# Substitutions in a minibinder against an RsiV family protein

A tyrosine among leucines and isoleucines marked the binding site on this target, an RsiV family protein from Bacillales. A 68-residue minibinder lay across that largely nonpolar strand surface, using mostly its own strands.

Target sequence, possibly one domain of the protein: MFHSINQQGYFQLGKTEVSSHYEIKNNQRGILSLTLSNFANMFPMAHPIDNLTSLTTDIRTGKIYQLKDLFKPNSPYVERISEHIKVQIKQRNLPLFKEFESIRPNQDFHIADKALIIFFQRYEIGPRPLGYPMFPISIYDLEDIIEEEGRLEL

Starting binder: EILDLYKAEDDNGNEMIVWYSREKKRLYYSDSNGDREPYELDSPDDIDYVDDDDLQNYYFFPLGVIDV

This is the structural model for those sequences.
Amino acid sequence: MFHSINQQGYFQLGKTEVSSHYEIKNNQRGILSLTLSNFANMFPMAHPIDNLTSLTTDIRTGKIYQLKDLFKPNSPYVERISEHIKVQIKQRNLPLFKEFESIRPNQDFHIADKALIIFFQRYEIGPRPLGYPMFPISIYDLEDIIEEEGRLEL
Amino acid sequence: EILDLYKAEDDNGNEMIVWYSREKKRLYYSDSNGDREPYELDSPDDIDYVDDDDLQNYYFFPLGVIDV
Repeated sequence: MFHSINQQGYFQLGKTEVSSHYEIKNNQRGILSLTLSNFANMFPMAHPIDNLTSLTTDIRTGKIYQLKDLFKPNSPYVERISEHIKVQIKQRNLPLFKEFESIRPNQDFHIADKALIIFFQRYEIGPRPLGYPMFPISIYDLEDIIEEEGRLEL
Repeated sequence: EILDLYKAEDDNGNEMIVWYSREKKRLYYSDSNGDREPYELDSPDDIDYVDDDDLQNYYFFPLGVIDV
């Protein structure tokens, strides 16, 4: 009987609950950019475990973009992006662990229409209530260093 | 173009995003470096039988269908 089997063989006390959600951030001009969030509530822990990942890909070729691939070779994209983020941190008065200096060269990102959204993992730059801090940067503000040869056209 | 979107997870908790193009009959995954051809798959129903070194030992959880 299914109920009896589920109660004995498949009934699990609620030690862990996992859910996954995706959100499409860009689906234009052959570029798909999305986020995938995962959430695991592990009893009896006080806080759930979560993470946030992203994917940006050219649907026609299957090319997967890393952050560096958006920019011209040897461009100072790390410095340019980091300066935009510093301004936003000050304007938003964000409570960071320490003064923000720079992104990683492979920093997390996604594309949302004409903005590059840089984000950090929970705890990467600030305490748990900060979540996944996100910093939108207009692609127009980075246009001079963006790789134009048909990869991520505006 | 219709994509079937999946989360792939192995026994160690490693995760990646996987998608299948129905038009191209190709399976793609997010941790690819672009060094390998996408895996040819005749139907999304066959995803659990994929015999690929990068995808073996993964479980595939459907996330949804996207029209791109």

All structures and outcomes here were computed from models of the interface, not measured. Each candidate was made from the working design, meaning the best one so far, and compared with it.

## 1. K7Y

With K7Y, predicted affinity fell sharply. Lys7, on the binder's first strand, had hydrogen-bonded to target Ser20 and Asn38 while resting against Leu36. The tyrosine version could not be placed reliably on the target, perhaps because a rigid ring fitted poorly where a flexible chain had reached polar partners. Lys7 stayed.

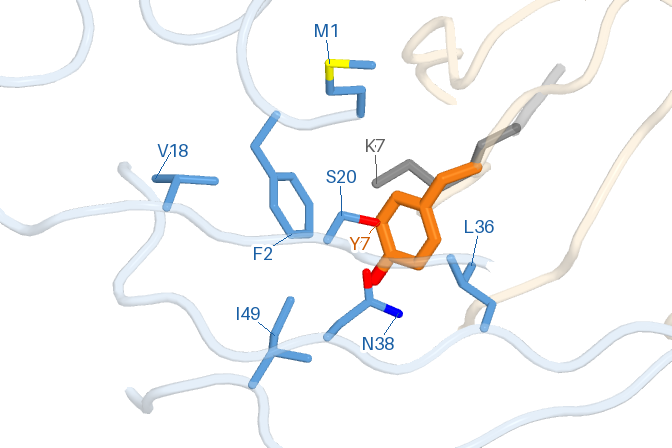
K7Y, with the old side chain gray, the new one orange, and target residues including Ser20, Leu36 and Asn38 blue. Only one of the repeated predictions is pictured each time, with dashes for its possible hydrogen bonds; some don't hold up in repeat predictions, and the text doesn't count them.

## 2. E15I

E15I was expected to enhance affinity, and it entered the working design. On the binder's second strand, Glu15 had hydrogen-bonded to target Asn38, whereas isoleucine leaned against that residue. The binder shifted, its Glu9 forming a salt bridge with target Lys15 and its Ile17 reaching target Thr53 and Ser54. Binder Leu5 lost target Leu34, and binder Lys7 lost its bond to Asn38. An uncharged side chain was probably easier to bury here than a carboxylate.

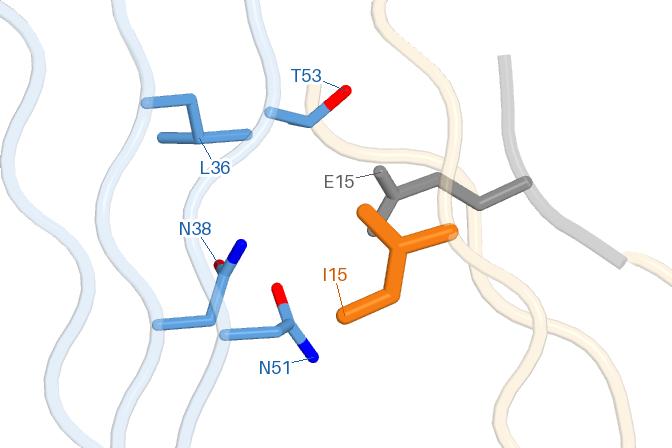
E15I beside target Leu36, Asn38, Asn51 and Thr53.

## 3. V65I

V65I left predicted affinity about the same. Val65, on the binder's fourth strand, only grazed target Tyr22, and isoleucine did no more despite its extra carbon. The substitution was not kept.

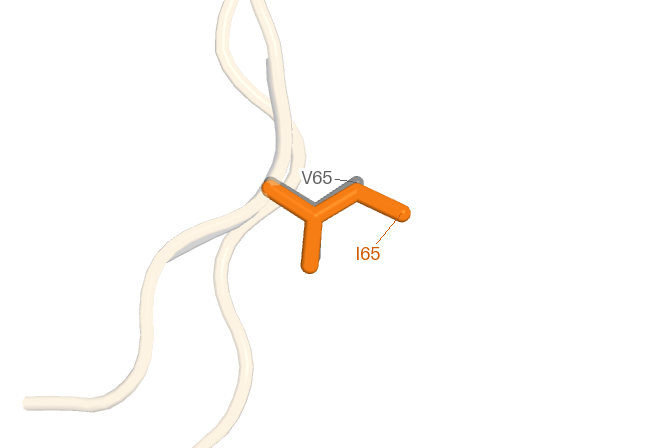
V65I, with no target residue near enough to draw.

## 4. K7M

The K7M candidate was expected to be a weaker binder and was dropped. Methionine preserved the contact with target Leu36 but not the hydrogen bond to Ser20. The pose moved, adding nonpolar contacts with target Leu34 and Ile5 while breaking the salt bridge from binder Glu9 to target Lys15. Those gains apparently did not repay the polar losses.

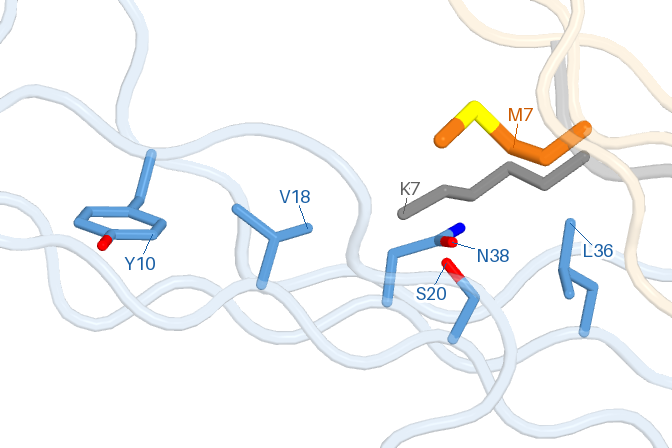
K7M near target Ser20, Leu36 and Asn38.

## 5. L5Q/I17E/Y59N

Predicted affinity was far lower for L5Q/I17E/Y59N, which was rejected. Binder Leu5 had touched target Tyr22, and binder Ile17 had lain against target Leu36, Thr53, Ser54 and Leu55. Binder Tyr59 had no consistent partner. No dependable bound arrangement emerged. Putting polar and charged groups on a hydrophobic patch was a likely cause, though no single substitution could be blamed.

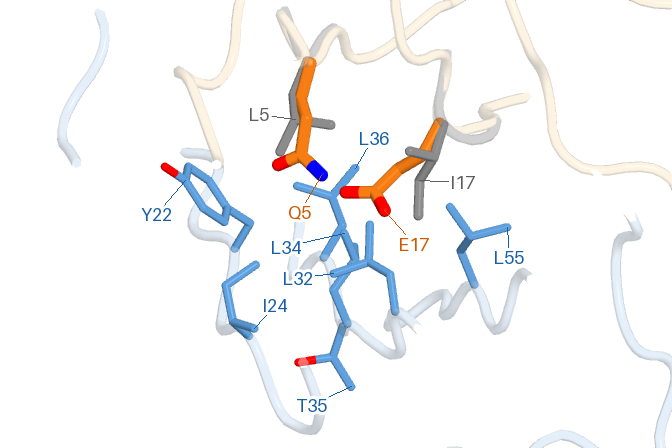
I17E and L5Q laid onto the earlier pose, near target Tyr22, Leu34, Leu36 and Leu55.

## 6. L3R

L3R was predicted to be very harmful. Leu3, on the binder's first strand, had brushed target Leu32 and Ile59. Arginine hydrogen-bonded to the Ile59 backbone, but binder Lys24 lost its own bond there. Binder Trp19 also left target Leu55 and Ile64, while contacts appeared at target Leu34 and Gly62. The new bond thus only replaced an old one, possibly at the cost of placing a charge beside nonpolar side chains. Leu3 stayed.

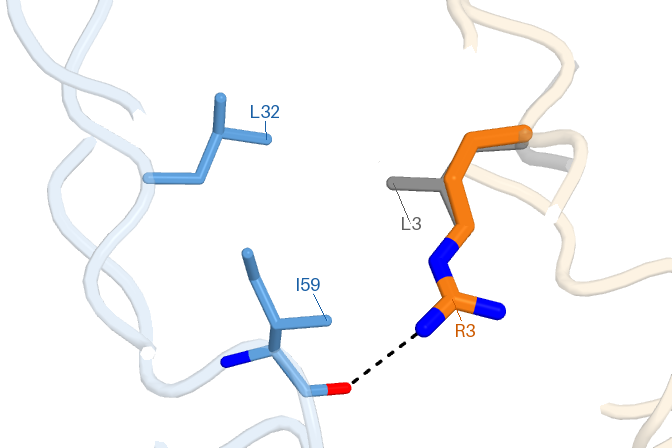
L3R next to target Leu32 and Ile59.

## 7. P62E

P62E was predicted to be harmless but no improvement, and was set aside. Pro62, on the binder's fourth strand, had no lasting contact, and glutamate merely skimmed target Ile5. Binder Leu5 regained target Leu34 without evident benefit.

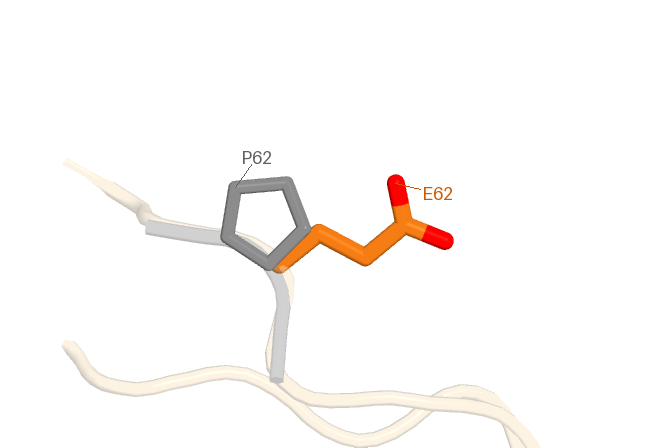
P62E, with no target residue within drawing range.

## 8. K24R

Predicted affinity rose with K24R, which was carried forward. In this binder loop, both lysine and arginine hydrogen-bonded to the backbone of target Ile59. The differences lay elsewhere: binder Leu5 and Ile17 met target Leu34, and binder Ile15 met target Thr53. Binder Trp19 gave up target Leu55 and Ile64, and binder Asp67 lost a backbone bond to target Asn27. Arginine's longer reach may have preserved the loop's anchor while letting the strands settle better.

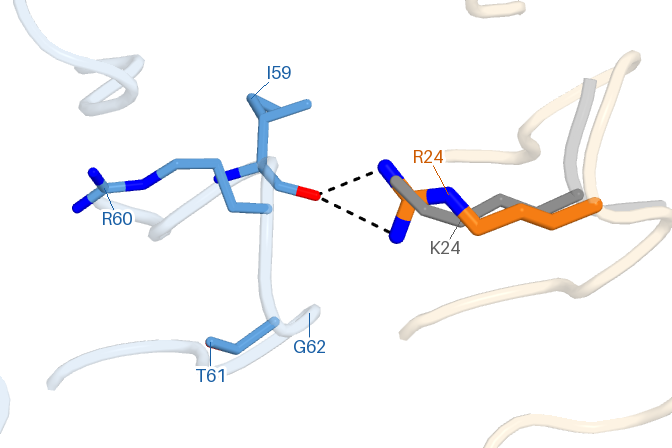
K24R alongside target Ile59, Arg60, Thr61 and Gly62.

## 9. W19F/R36S/V65I

W19F/R36S/V65I made little difference to predicted affinity and was not adopted. Trp19, on the binder's second strand, had hydrogen-bonded to target Thr57 and covered Thr57, Ile59 and Gly62. Phenylalanine, lacking a hydrogen-bond donor, sat against target Leu55, Thr57 and Ile64. Binder Ser36 made no stable contact, and Ile65 only grazed target Tyr22. Elsewhere, gains at target Arg60 and Leu32 accompanied losses at Lys63 and Ile64, so the changes may have cancelled out.

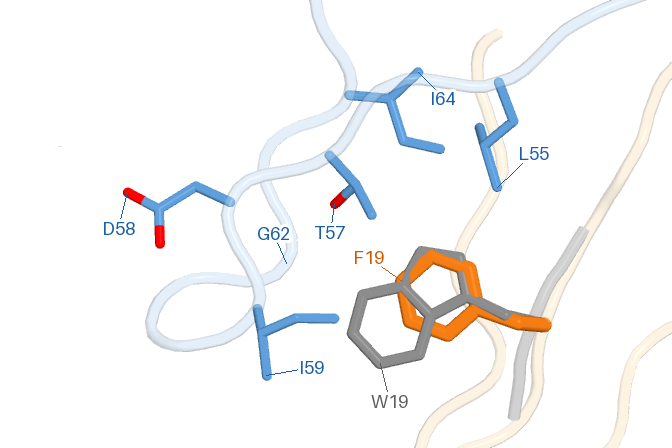
W19F among target Leu55, Thr57, Ile59, Gly62 and Ile64.

## 10. R36S

On its own, R36S was predicted to be neutral, so the working design stood. Neither side chain engaged the target consistently from this binder loop. Neighbouring binder Asp35 again lost its contact with target Lys63 and its bond to the Ile64 backbone, suggesting that these contributed little.

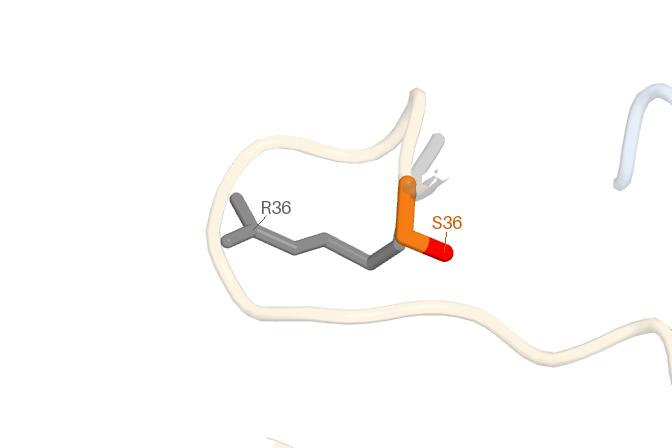
R36S, with no target residue close enough to show.

## 11. K7M/E9M/R24T

K7M/E9M/R24T was expected to reduce affinity and was discarded. It removed the bond from binder Lys7 to target Ser20, the salt bridge from binder Glu9 to target Lys15, and the bond from binder Arg24 to target Ile59. In a shifted pose, both methionines found target Val18, and Met7 also reached target Phe11, while the threonine had no regular partner. Neither the added packing nor relief of the like-charge pairing between binder Lys7 and target Lys15 seemed to compensate.

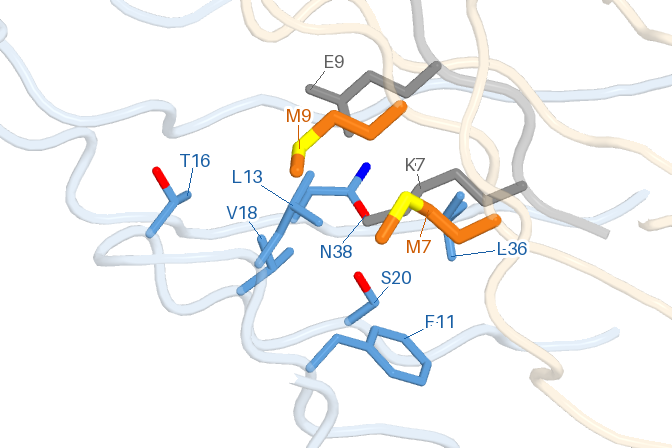
K7M and E9M near target Phe11, Leu13, Val18, Ser20 and Leu36.

## 12. I17W/W19L/S32H

The I17W/W19L/S32H candidate was expected to be a much weaker binder and went no further. Binder Trp17 kept target Leu36 and hydrogen-bonded to Thr53, but lost isoleucine's contacts with Leu34, Ser54 and Leu55. Binder Leu19 reached only target Leu55, giving up Thr57, Ile59 and Gly62. Histidine at binder loop position 32 lost a faint contact with target Gln66. The pose shifted, and relocating the large ring may have spoiled the fit, though the three effects were not separated.

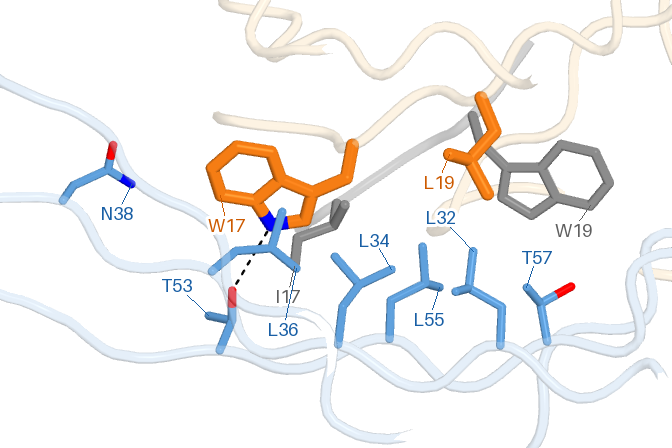
I17W and W19L facing target Leu34, Leu36, Thr53, Leu55 and Thr57.

## 13. I66L

Predicted affinity held steady with I66L. On the binder's fourth strand, leucine kept isoleucine's contacts with target Tyr22 and Leu32 and added Ile24, but binder Val68 lost target Ile59. Either aliphatic shape seemed acceptable, and Ile66 was retained.

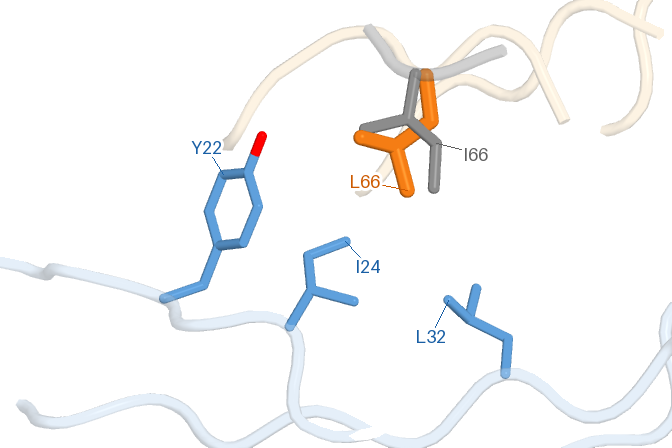
I66L against target Tyr22, Ile24 and Leu32.

## 14. K7M

K7M, now in the design carrying Arg24, lowered predicted affinity steeply. Methionine again kept target Leu36 and lost the Ser20 bond. As the binder moved, its Glu9 parted from target Leu13 and Lys15, and its Ile15 from target Asn38, although contacts formed at target Leu55, Arg60 and Ile64. Binder Lys7 was kept. Despite a nearby positive charge, it appeared to hold the first strand in a useful position.

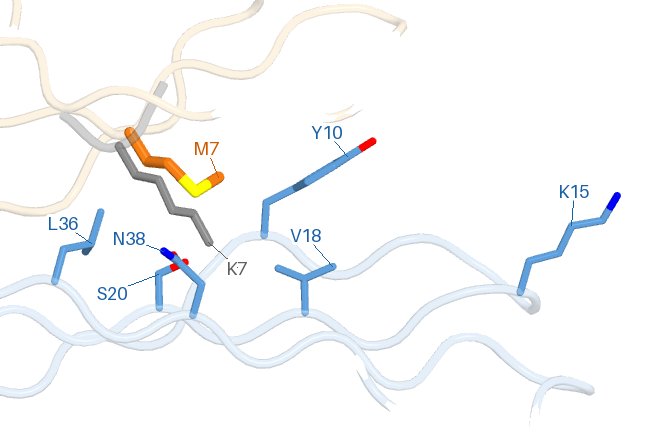
K7M with target Tyr10, Lys15, Ser20, Leu36 and Asn38.

## 15. L3I/R36S/P62L

L3I/R36S/P62L was predicted to be helpful and became the working design. Binder Leu3 had rested on target Ile59, whereas isoleucine only brushed Leu32 and Ile59. Binder positions 36 and 62 had no persistent contact before or after. Binder Asp35 lost target Lys63 and Ile64, and binder Ile66 lost target Leu32. These contacts did not explain the gain. R36S alone had been neutral, and neither other substitution was tested singly.

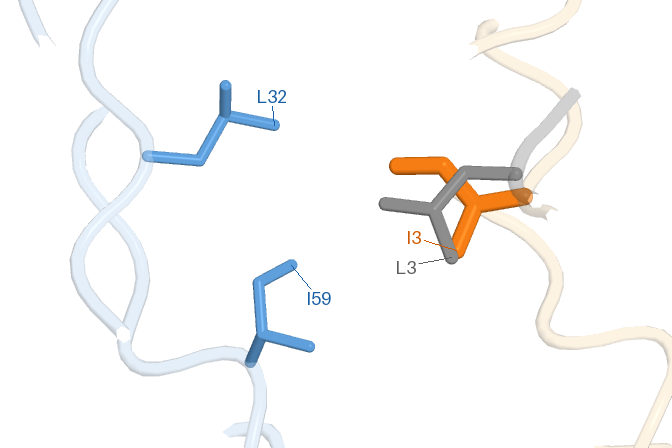
L3I beside target Leu32 and Ile59.

## 16. L5Y/R24L/Y28F

For L5Y/R24L/Y28F, predicted affinity fell a long way, and the candidate was rejected. Binder Leu5 had fitted against target Tyr22 and Leu34, binder Arg24 had bonded to target Ile59, and Tyr28 on the binder's third strand had covered target Gly62. No trustworthy pose remained. Crowding at position 5 and leucine's inability to replace arginine's hydrogen bond were both plausible causes.

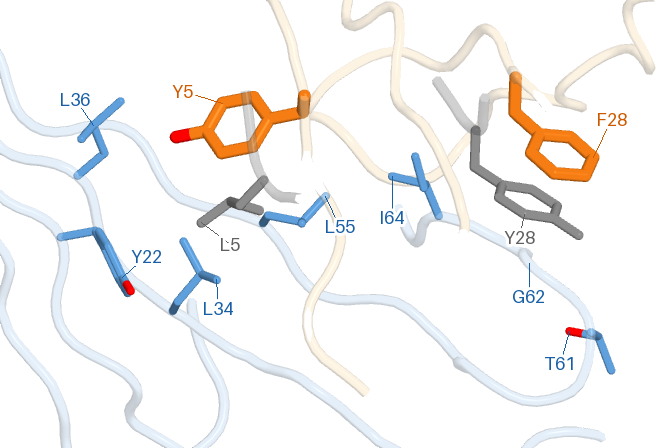
L5Y and Y28F laid onto the earlier pose, near target Tyr22, Leu34, Gly62 and Ile64.

## 17. I15E

The reversion I15E was expected to reduce affinity greatly. Binder Ile15 had nestled against target Asn38 and Thr53, and with glutamate restored the binder's placement became uncertain. As in candidate 2, this suggested that the spot suited a nonpolar side chain better than a charged one. Ile15 stayed.

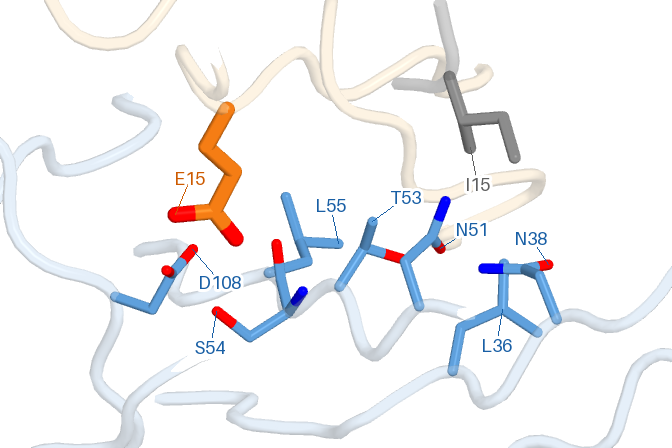
I15E laid onto the earlier pose, near target Leu36, Asn38, Asn51 and Thr53.

## The resulting design

Candidate 15 was the best overall. It carried L3I/E15I/K24R/R36S/P62L, and its predicted affinity was far higher than that of the starting binder, with a confidently modelled interface.

Final binder: EIIDLYKAEDDNGNIMIVWYSRERKRLYYSDSNGDSEPYELDSPDDIDYVDDDDLQNYYFFLLGVIDV

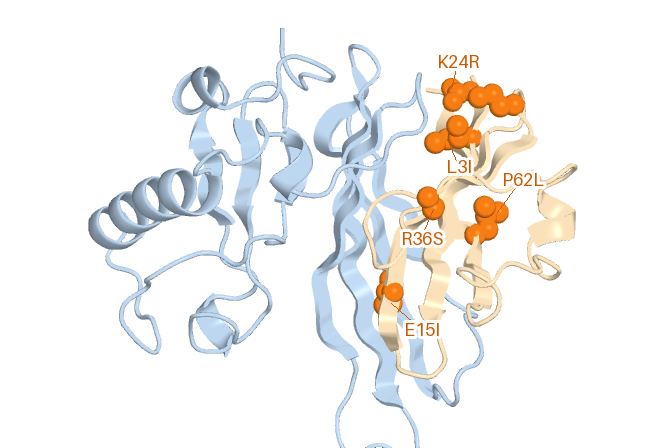
The whole final complex, with the target pale blue, the binder pale orange, and side chains that differ from the start as orange spheres.

## What the predictions favored

The predictions favored a hydrophobic centre of moderately sized side chains. Binder Leu5, Ile17, Leu63 and Ile66 together covered target Tyr22, Ile24, Leu34, Leu36 and Leu55. At binder position 15, facing target Asn38 and Thr53, isoleucine was preferred to glutamate in both directions. An aromatic ring suited position 19 over target Thr57, with phenylalanine tolerated in one combination, and position 66 accepted leucine.

Around that centre, the models favored specific polar links: binder Lys7 to target Ser20, binder Glu9 to target Lys15, and arginine rather than lysine at binder position 24 to the target's Ile59 backbone.

The clearest things to avoid were tyrosine or methionine at binder position 7, arginine at 3 and glutamate at 15. On evidence from combined substitutions only, the predictions also argued against polar or bulky residues at 5 and 17, and against shortening the side chain at 24.